Scientist: Our target is the small subunit of assimilatory nitrite reductase [NAD(P)H] from Planctomycetia. The site is a patch of loops with adjoining strand and helix residues, and the binder is an antibody Fv.

The target sequence is: MTATVTRVQLCTLDDLPTGLGRAFEVGGRPIAVFLGREGQVFAVDGKCPHKSGPLADGMLIGEQVVCPLHAFRFDGTSGACDQESVCGIQAYATEVRDGTVFVTVPLS

The starting design is: VH: EVQLVQSGAEVKKPGSSVKVSCKASGYKINRRFVHWVRQAPGQGLEWIGEIIHLLGITNYNQKFKDRATLTVDKSTSTAYMELSSLRSEDTAVYYCARMYFVKDKDGRLVIWGQGTLVTVSS VL: DIQMTQSPSSVSASVGDRVTITCKASQGINNKLAWYQQKPGKSPKLLIYAAGNLASGVPSRFSDSGSGTDFTLTISSLQPEDFATYFCQQYGGDVYTFGGGTKVEIK

How do they meet?

Colleague: All structures and binding effects here are computational predictions, not laboratory measurements. Numbering is sequential along each chain; binder residues carry VH or VL, and unlabelled ones are the target's. The VH loops cover Thr18, Leu20 and the surface around Gly39, while VH Glu50 pairs with Arg37, and VL Lys32 with Glu38 and Glu63. Each variant is made from, and compared with, the best design so far, our reference.

Scientist: What comes of VH arginine 31 to tyrosine with VH tyrosine 100 to phenylalanine?

Colleague: Predicted binding is greatly improved, and this becomes the reference. VH Tyr31 keeps backbone hydrogen bonding to Thr18, rests against Pro17 and removes a positive charge near Arg22. VH Phe100 still contacts Leu35, Glu38 and Gly39 but has no hydroxyl to bond with Thr18. Relief of repulsion may help, though neither substitution is isolated.

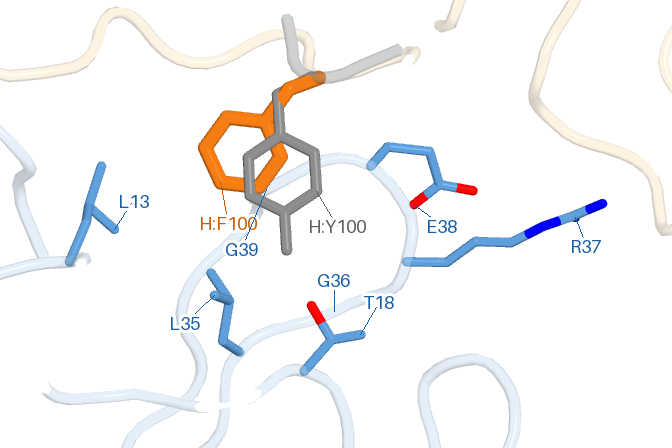
VH tyrosine 100 to phenylalanine, with the old side chain gray, the new one orange and target residues, including Thr18, Leu35 and Gly39, blue. The close-ups each come from a single predicted structure, whose polar contacts are dashed; the discussion ignores those that don't recur across predictions.

Scientist: And VH arginine 32 to methionine, VH glutamate 50 to glutamine and VL lysine 32 to arginine?

Colleague: That gives a large predicted loss, with no reliably placed complex. In the reference, VH Arg32 hydrogen-bonds to the backbone of Leu13 and Leu16, and the other two form salt bridges. Removing or reshaping these charged groups plausibly loosens the interface.

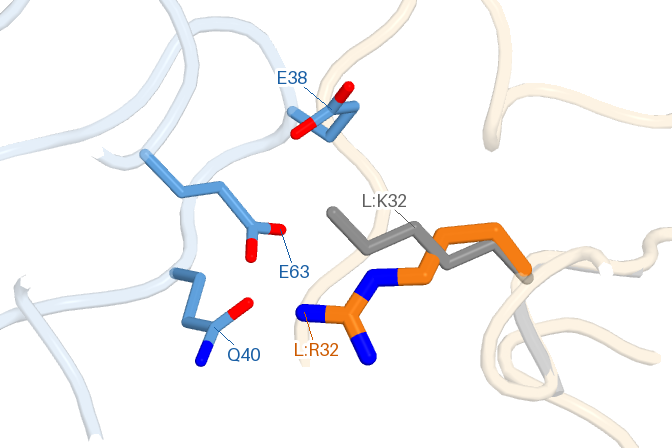
VL lysine 32 to arginine, overlaid on the reference pose beside target Glu38, Gln40 and Glu63.

Scientist: What about VL tyrosine 96 to tryptophan?

Colleague: Predicted binding is essentially unchanged, so the reference stays. The tyrosine touches and hydrogen-bonds to Arg37. Tryptophan gives up that bond but spreads its larger ring over Glu38 too, apparently an even trade.

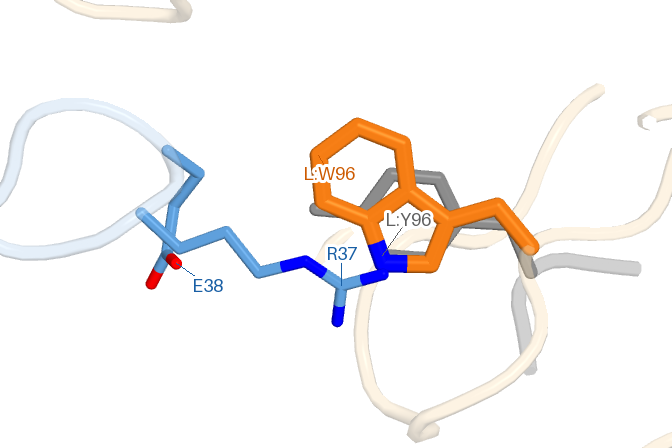
VL tyrosine 96 to tryptophan beside target Arg37 and Glu38.

Scientist: Suppose we combine VH tyrosine 31 to asparagine, VH phenylalanine 101 to asparagine and VL asparagine 30 to lysine?

Colleague: The modelled interaction gets much weaker. VH Asn31 preserves the tyrosine's contacts, and VL position 30 has no lasting contact either way. VH Asn101 abandons the backbone bond and packing with Glu38, bonding instead to Thr18, Gly36 and Arg37. Meanwhile VH Phe100 leaves Leu35, Glu38 and Gly39, suggesting a costly rearrangement of the third VH loop.

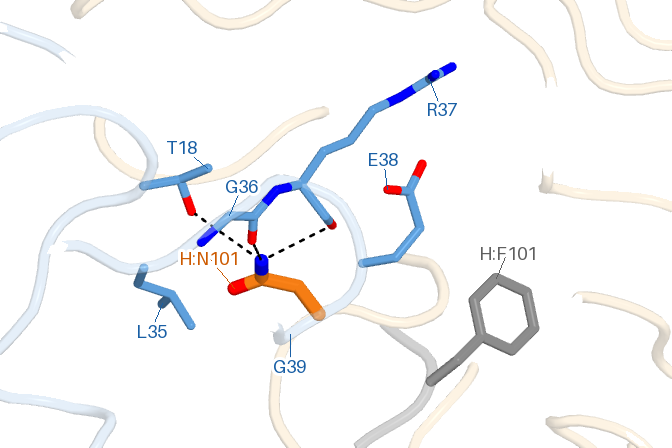
VH phenylalanine 101 to asparagine near target Thr18, Gly36 and Arg37, with the reference overlaid on the variant's pose.

Scientist: How does VH glutamate 50 to aspartate fare?

Colleague: Predicted affinity increases, and the substitution is carried forward. The shorter acid retains the salt bridge to Arg37. VL Gly93 loses its backbone bond to that arginine, but VL Tyr96 gains packing and a hydrogen bond with Glu38. The shorter reach may let this target loop settle better between the chains.

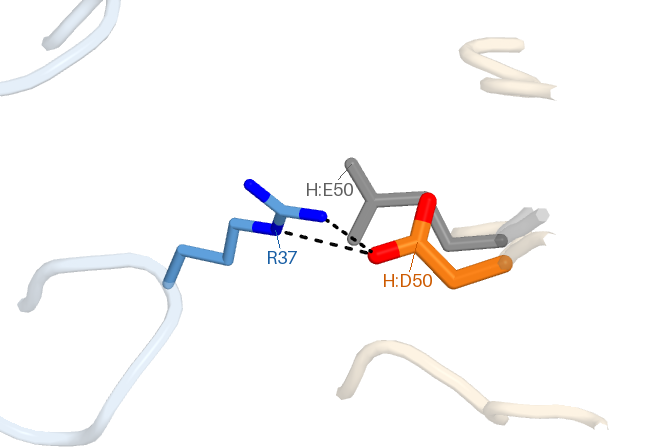
VH glutamate 50 to aspartate beside target Arg37.

Scientist: With that aspartate present, what does VL tyrosine 96 to tryptophan do?

Colleague: It leaves predicted binding about level and is not kept. Either ring lies against Arg37 and Glu38, but only tyrosine hydrogen-bonds to them. The broader ring may make up the difference.

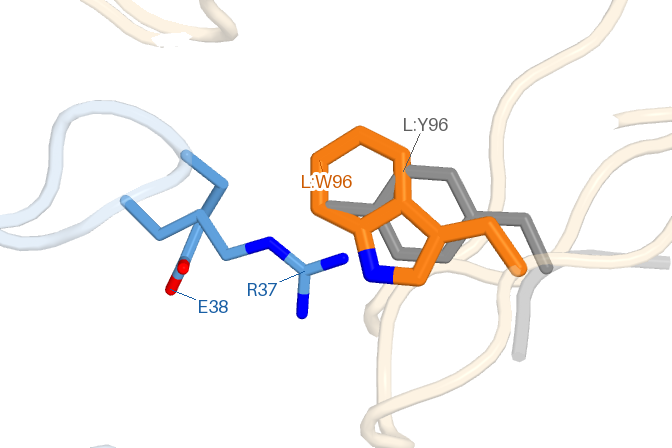
VL tyrosine 96 to tryptophan, drawn with target Arg37 and Glu38.

Scientist: Consider VH tyrosine 31 to histidine, VH phenylalanine 33 to arginine and VH phenylalanine 100 to histidine.

Colleague: Predicted binding is sharply reduced. VH His31 keeps the existing contacts, but VH Arg33 loses the ring's contact with Thr18 and sets a positive charge against Arg37. VH His100 retains Gly39 while losing Leu35 and Glu38. Repulsion and poorer packing probably both contribute.

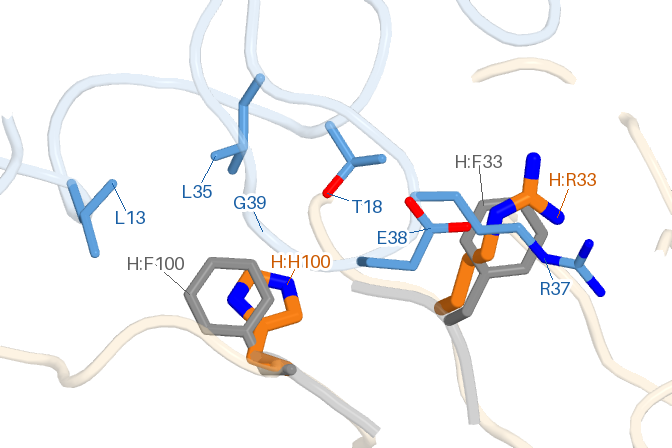
VH phenylalanine 100 to histidine and VH phenylalanine 33 to arginine near target Thr18, Leu35 and Arg37.

Scientist: What of VH isoleucine 52 to leucine, VH phenylalanine 100 to tyrosine and VH aspartate 104 to threonine?

Colleague: Predicted affinity holds roughly steady, and the reference stands. VH Leu52 covers Thr18 as isoleucine does, and VH position 104 only grazes the target with either residue. VH Tyr100 keeps Gly39 but loses Leu35 and Glu38, while VL Lys32 gains packing against Glu38. The contacts don't clearly explain why the losses cost so little.

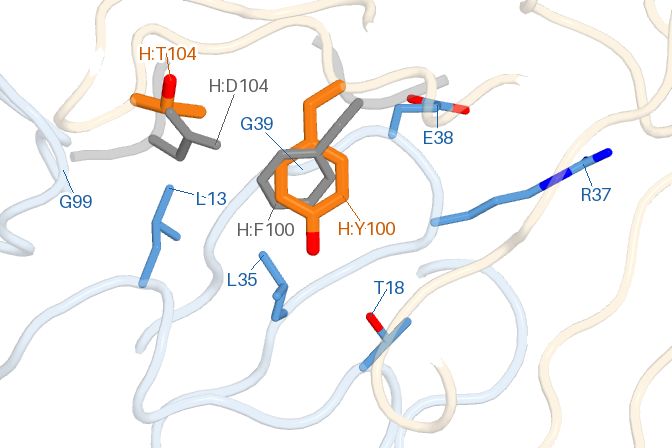
VH phenylalanine 100 to tyrosine and VH aspartate 104 to threonine, with target Leu13, Gly39 and Gly99.

Scientist: And VH arginine 32 to aspartate with VH isoleucine 52 to tyrosine?

Colleague: The pair is predicted to diminish binding greatly. VH Asp32 bonds to Thr18, but gives up the Leu13 and Leu16 backbone and brings negative charge close to Asp14. VH Tyr52 stays against Thr18 and adds a bond to its backbone. The charge reversal looks the likelier cause, although the bulkier ring could contribute.

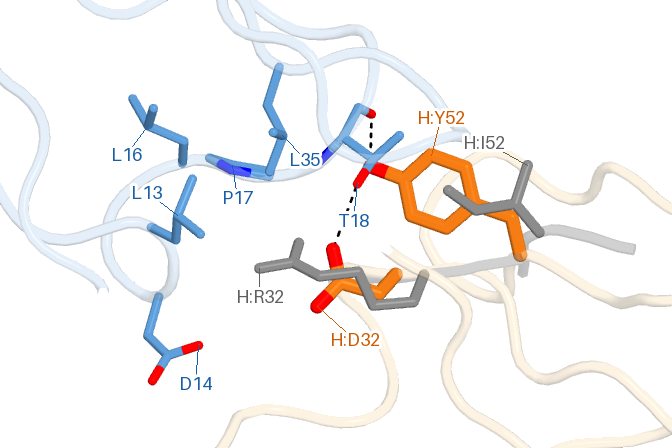
VH arginine 32 to aspartate and VH isoleucine 52 to tyrosine near target Asp14, Leu16 and Thr18.

Scientist: What about VH isoleucine 52 to leucine, VH phenylalanine 100 to tyrosine and VL tyrosine 96 to tryptophan?

Colleague: The modelled interaction gets stronger, and all three enter the reference. VH Tyr100 now hydrogen-bonds to Thr18 and nestles among Thr18, Leu35, Arg37 and Gly39. VH Leu52 still covers Thr18, and VL Trp96 covers Arg37 and Glu38 without the tyrosine's hydrogen bonds. VH Asp104 also gains contact with Val96, Arg97 and the Asp98 backbone. Each substitution appears in an earlier neutral variant, so the benefit seems to depend on the combination, perhaps including the retained VH Asp104.

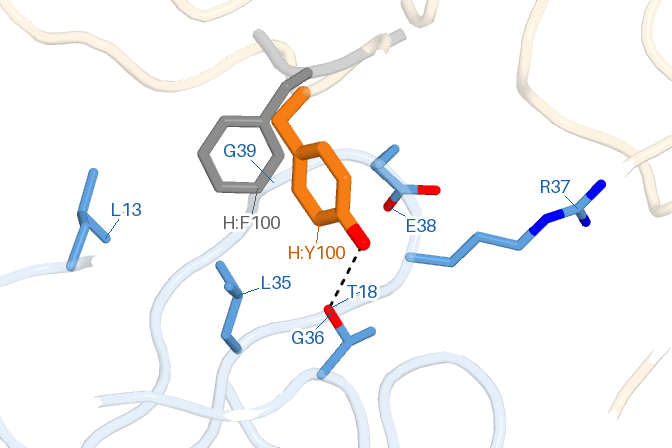
VH phenylalanine 100 to tyrosine among target Thr18, Leu35, Arg37 and Gly39.

Scientist: Take VH leucine 55 to isoleucine, VH aspartate 106 to glycine and VL glycine 93 to leucine.

Colleague: Predicted affinity decreases steeply. VH Ile55 still meets Gly19 and Leu20, VH Gly106 removes an acid near Asp98, and VL Leu93 loses a faint touch on Arg37. Elsewhere, VH Tyr100 loses its bond to Thr18, VH Phe101 its backbone bond to Glu38, and VL Lys32 its bridge to Glu63. Adding or removing glycine may alter the loop shapes supporting those contacts.

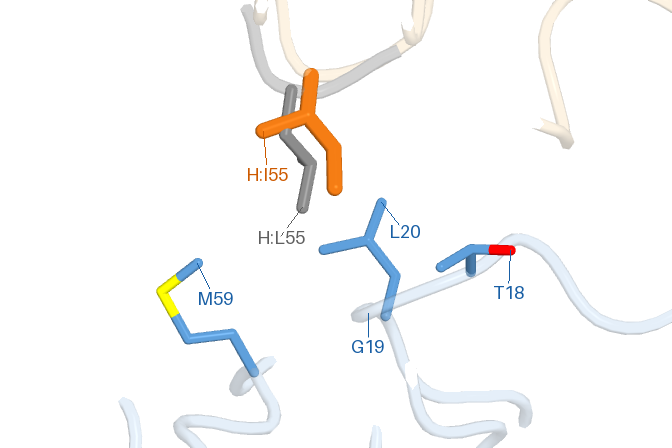
VH leucine 55 to isoleucine beside target Gly19 and Leu20.

Scientist: And VH leucine 55 to tryptophan alone?

Colleague: There is a large predicted loss. Leucine lies against Gly19 and Leu20; tryptophan keeps Leu20 and bonds to the Thr18 backbone, but leaves Gly19. VH Tyr31 also slips off Leu16. The ring may fit poorly, though these modest changes don't fully explain the size of the effect.

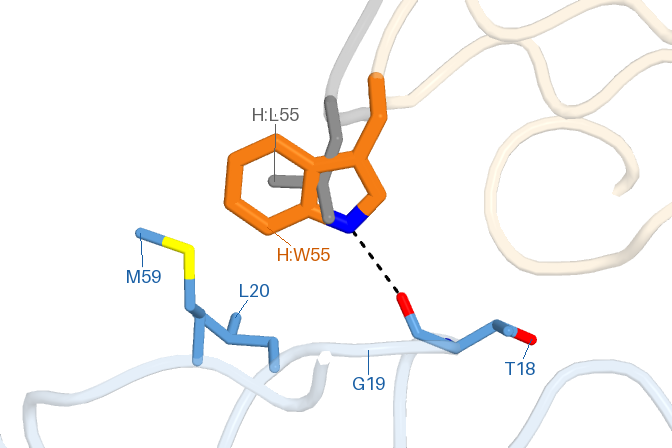
VH leucine 55 to tryptophan near target Thr18, Gly19 and Leu20.

Scientist: What follows from VH tyrosine 31 to phenylalanine, VH arginine 32 to asparagine and VH aspartate 104 to arginine?

Colleague: Predicted binding is greatly reduced, and the binder's placement is too uncertain to read contacts. Phenylalanine lacks the hydroxyl with which VH Tyr31 now bonds to Arg22. Asparagine may be too short for the Leu13 and Leu16 backbone, and VH Arg104 puts a long cation where aspartate lies against Arg97. Any of these could matter.

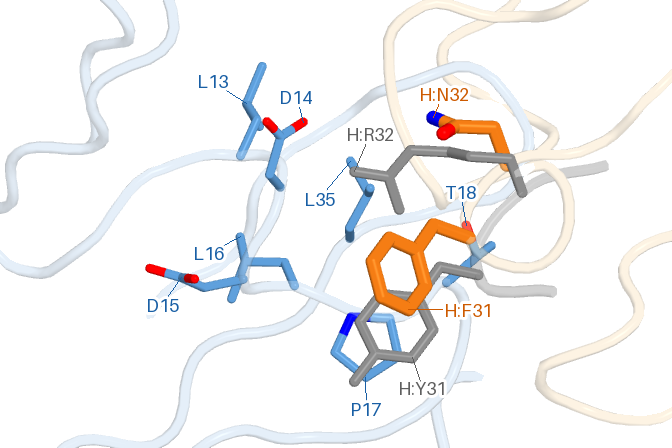
VH tyrosine 31 to phenylalanine and VH arginine 32 to asparagine, overlaid on the reference pose near target Leu13, Leu16 and Pro17.

Scientist: How about VH asparagine 59 to glutamate with VH tyrosine 100 to tryptophan?

Colleague: The modelled interaction becomes far weaker, although VH Glu59 turns a glancing contact with Arg37 into a salt bridge. VH Trp100 reaches Leu13 and Glu38 but loses Thr18 and Arg37, and VH Asp104 comes off Val96 and Arg97. The larger ring may displace its loop, outweighing the added charge pair.

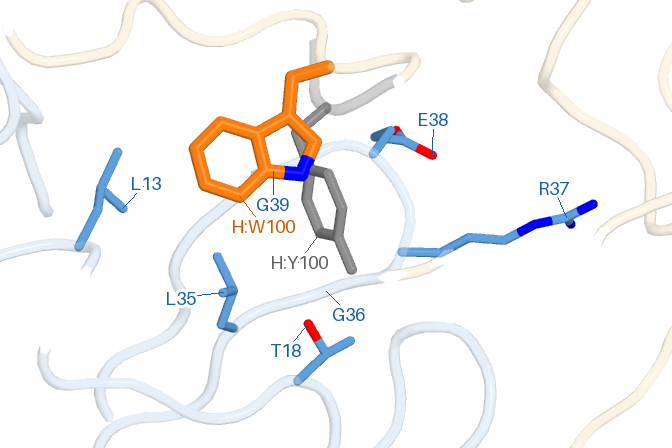
VH tyrosine 100 to tryptophan among target Leu13, Thr18, Leu35 and Glu38.

Scientist: And VH asparagine 59 to proline with VH aspartate 104 to asparagine?

Colleague: Predicted affinity decreases. VH position 59 merely brushes Arg37 either way. VH Asn104 touches Glu95 in place of the aspartate's packing and backbone bonds along Val96 to Gly99. That shift may be responsible, but proline could also constrain its own loop.

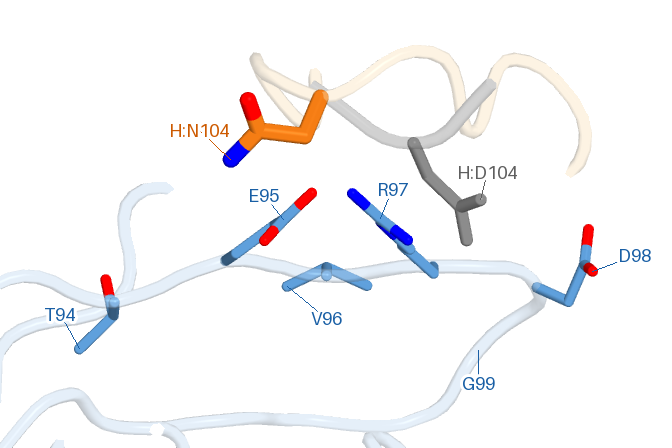
VH aspartate 104 to asparagine along target Thr94 to Gly99.

Scientist: What happens with VH phenylalanine 33 to histidine, VH phenylalanine 101 to isoleucine and VH aspartate 104 to lysine?

Colleague: They are predicted to diminish binding severely, and no dependable arrangement emerges. In the reference, VH Phe33 spans Thr18 and Arg37, VH Phe101 pairs backbones with Glu38, and VH Asp104 bonds to the Asp98 and Gly99 backbone. A more polar ring, a branched side chain and a charge reversal could each disturb these.

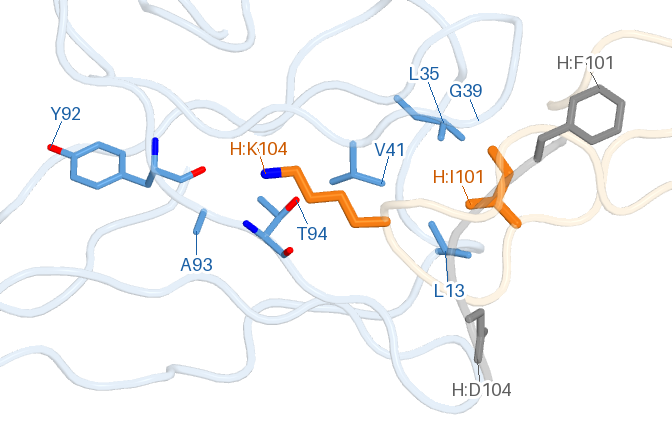
VH aspartate 104 to lysine and VH phenylalanine 101 to isoleucine, overlaid on the reference pose with target Leu13, Leu35 and Gly39.

Scientist: Consider VH tyrosine 100 to asparagine with VL aspartate 94 to tyrosine.

Colleague: The predicted loss is large. VH Asn100 makes no sustained contact, vacating the ring's place between Thr18 and Gly39, and VH Val102 and VH Asp104 lose some contacts too. VL Tyr94 only skims Arg37, without the former backbone bond. A small polar residue probably cannot replace the VH ring, though the VL substitution may share the blame.

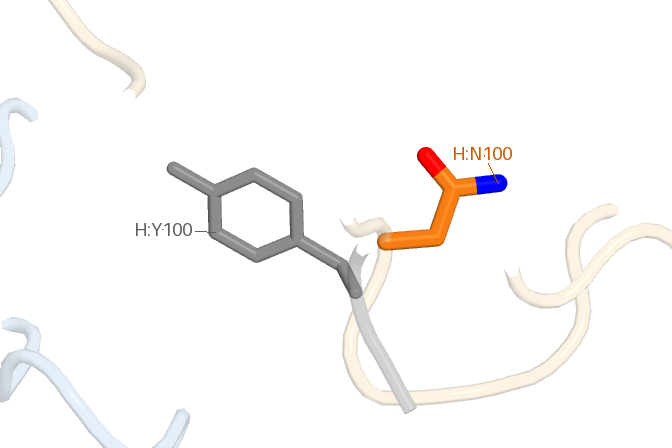
VH tyrosine 100 to asparagine, with the reference overlaid on the variant's pose and no target residue near enough to draw.

Scientist: And VH arginine 32 to isoleucine with VL tryptophan 96 to aspartate?

Colleague: Predicted binding is much reduced. VH Ile32 has no side-chain donor for the Leu13 and Leu16 backbone and scarcely reaches Thr18. VL Asp96 forms a salt bridge with Arg37 but surrenders the ring's cover over Arg37 and Glu38. The new charge pair apparently cannot repay those losses.

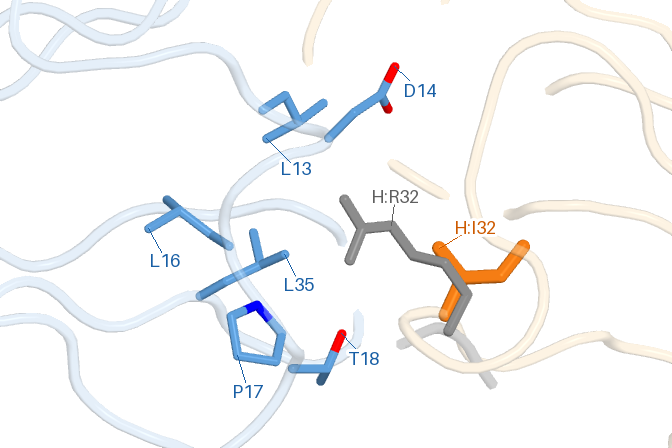
VH arginine 32 to isoleucine near target Leu13, Leu16 and Thr18.

Scientist: Which design comes out best overall?

Colleague: The one carrying VH arginine 31 to tyrosine, VH glutamate 50 to aspartate, VH isoleucine 52 to leucine and VL tyrosine 96 to tryptophan, with VH position 100 back at tyrosine. Its predicted binding is greatly improved over the start, and its interface is confidently modelled.

Its sequence is: VH: EVQLVQSGAEVKKPGSSVKVSCKASGYKINYRFVHWVRQAPGQGLEWIGDILHLLGITNYNQKFKDRATLTVDKSTSTAYMELSSLRSEDTAVYYCARMYFVKDKDGRLVIWGQGTLVTVSS VL: DIQMTQSPSSVSASVGDRVTITCKASQGINNKLAWYQQKPGKSPKLLIYAAGNLASGVPSRFSDSGSGTDFTLTISSLQPEDFATYFCQQYGGDVWTFGGGTKVEIK

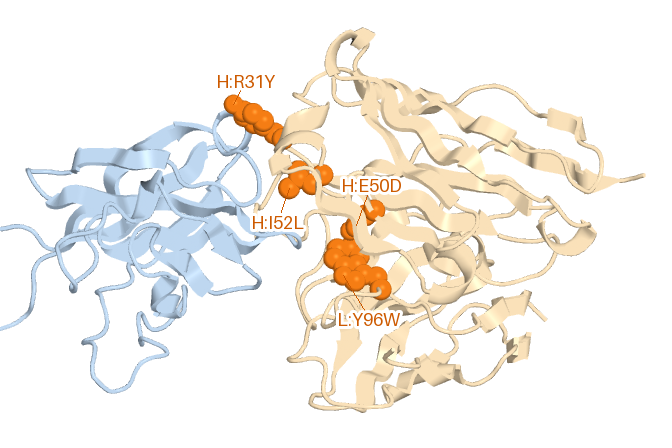
The whole final complex, with the target pale blue, the binder pale orange and side chains that differ from the start as orange spheres.

Scientist: So what does this target want from a binder?

Colleague: Along Leu13 to Arg22, the predictions favor tyrosine at VH 31, arginine's long hydrogen-bond donor at VH 32, and leucines at VH 52, 54 and 55 over Pro17 to Leu20. Between Thr18 and the Arg37 loop, they favor VH Phe33 and a six-membered ring at VH 100, with tyrosine's value depending on its surroundings.

Arg37 is best served by the short acid VH Asp50, with tryptophan or tyrosine at VL 96 alongside, while VL Lys32 pairs with Glu38 and Glu63. The favored third VH loop keeps VH Phe101 backbone-bonded to Glu38 and VH Asp104 against Val96 to Gly99.

The predictions disfavor tryptophan at VH 55. Less certainly, because the substitutions come in groups, they argue against replacing VH Arg32, putting a positive charge at VH 33 or 104, using histidine, asparagine or tryptophan at VH 100, and trading aromatic packing for another salt bridge to Arg37.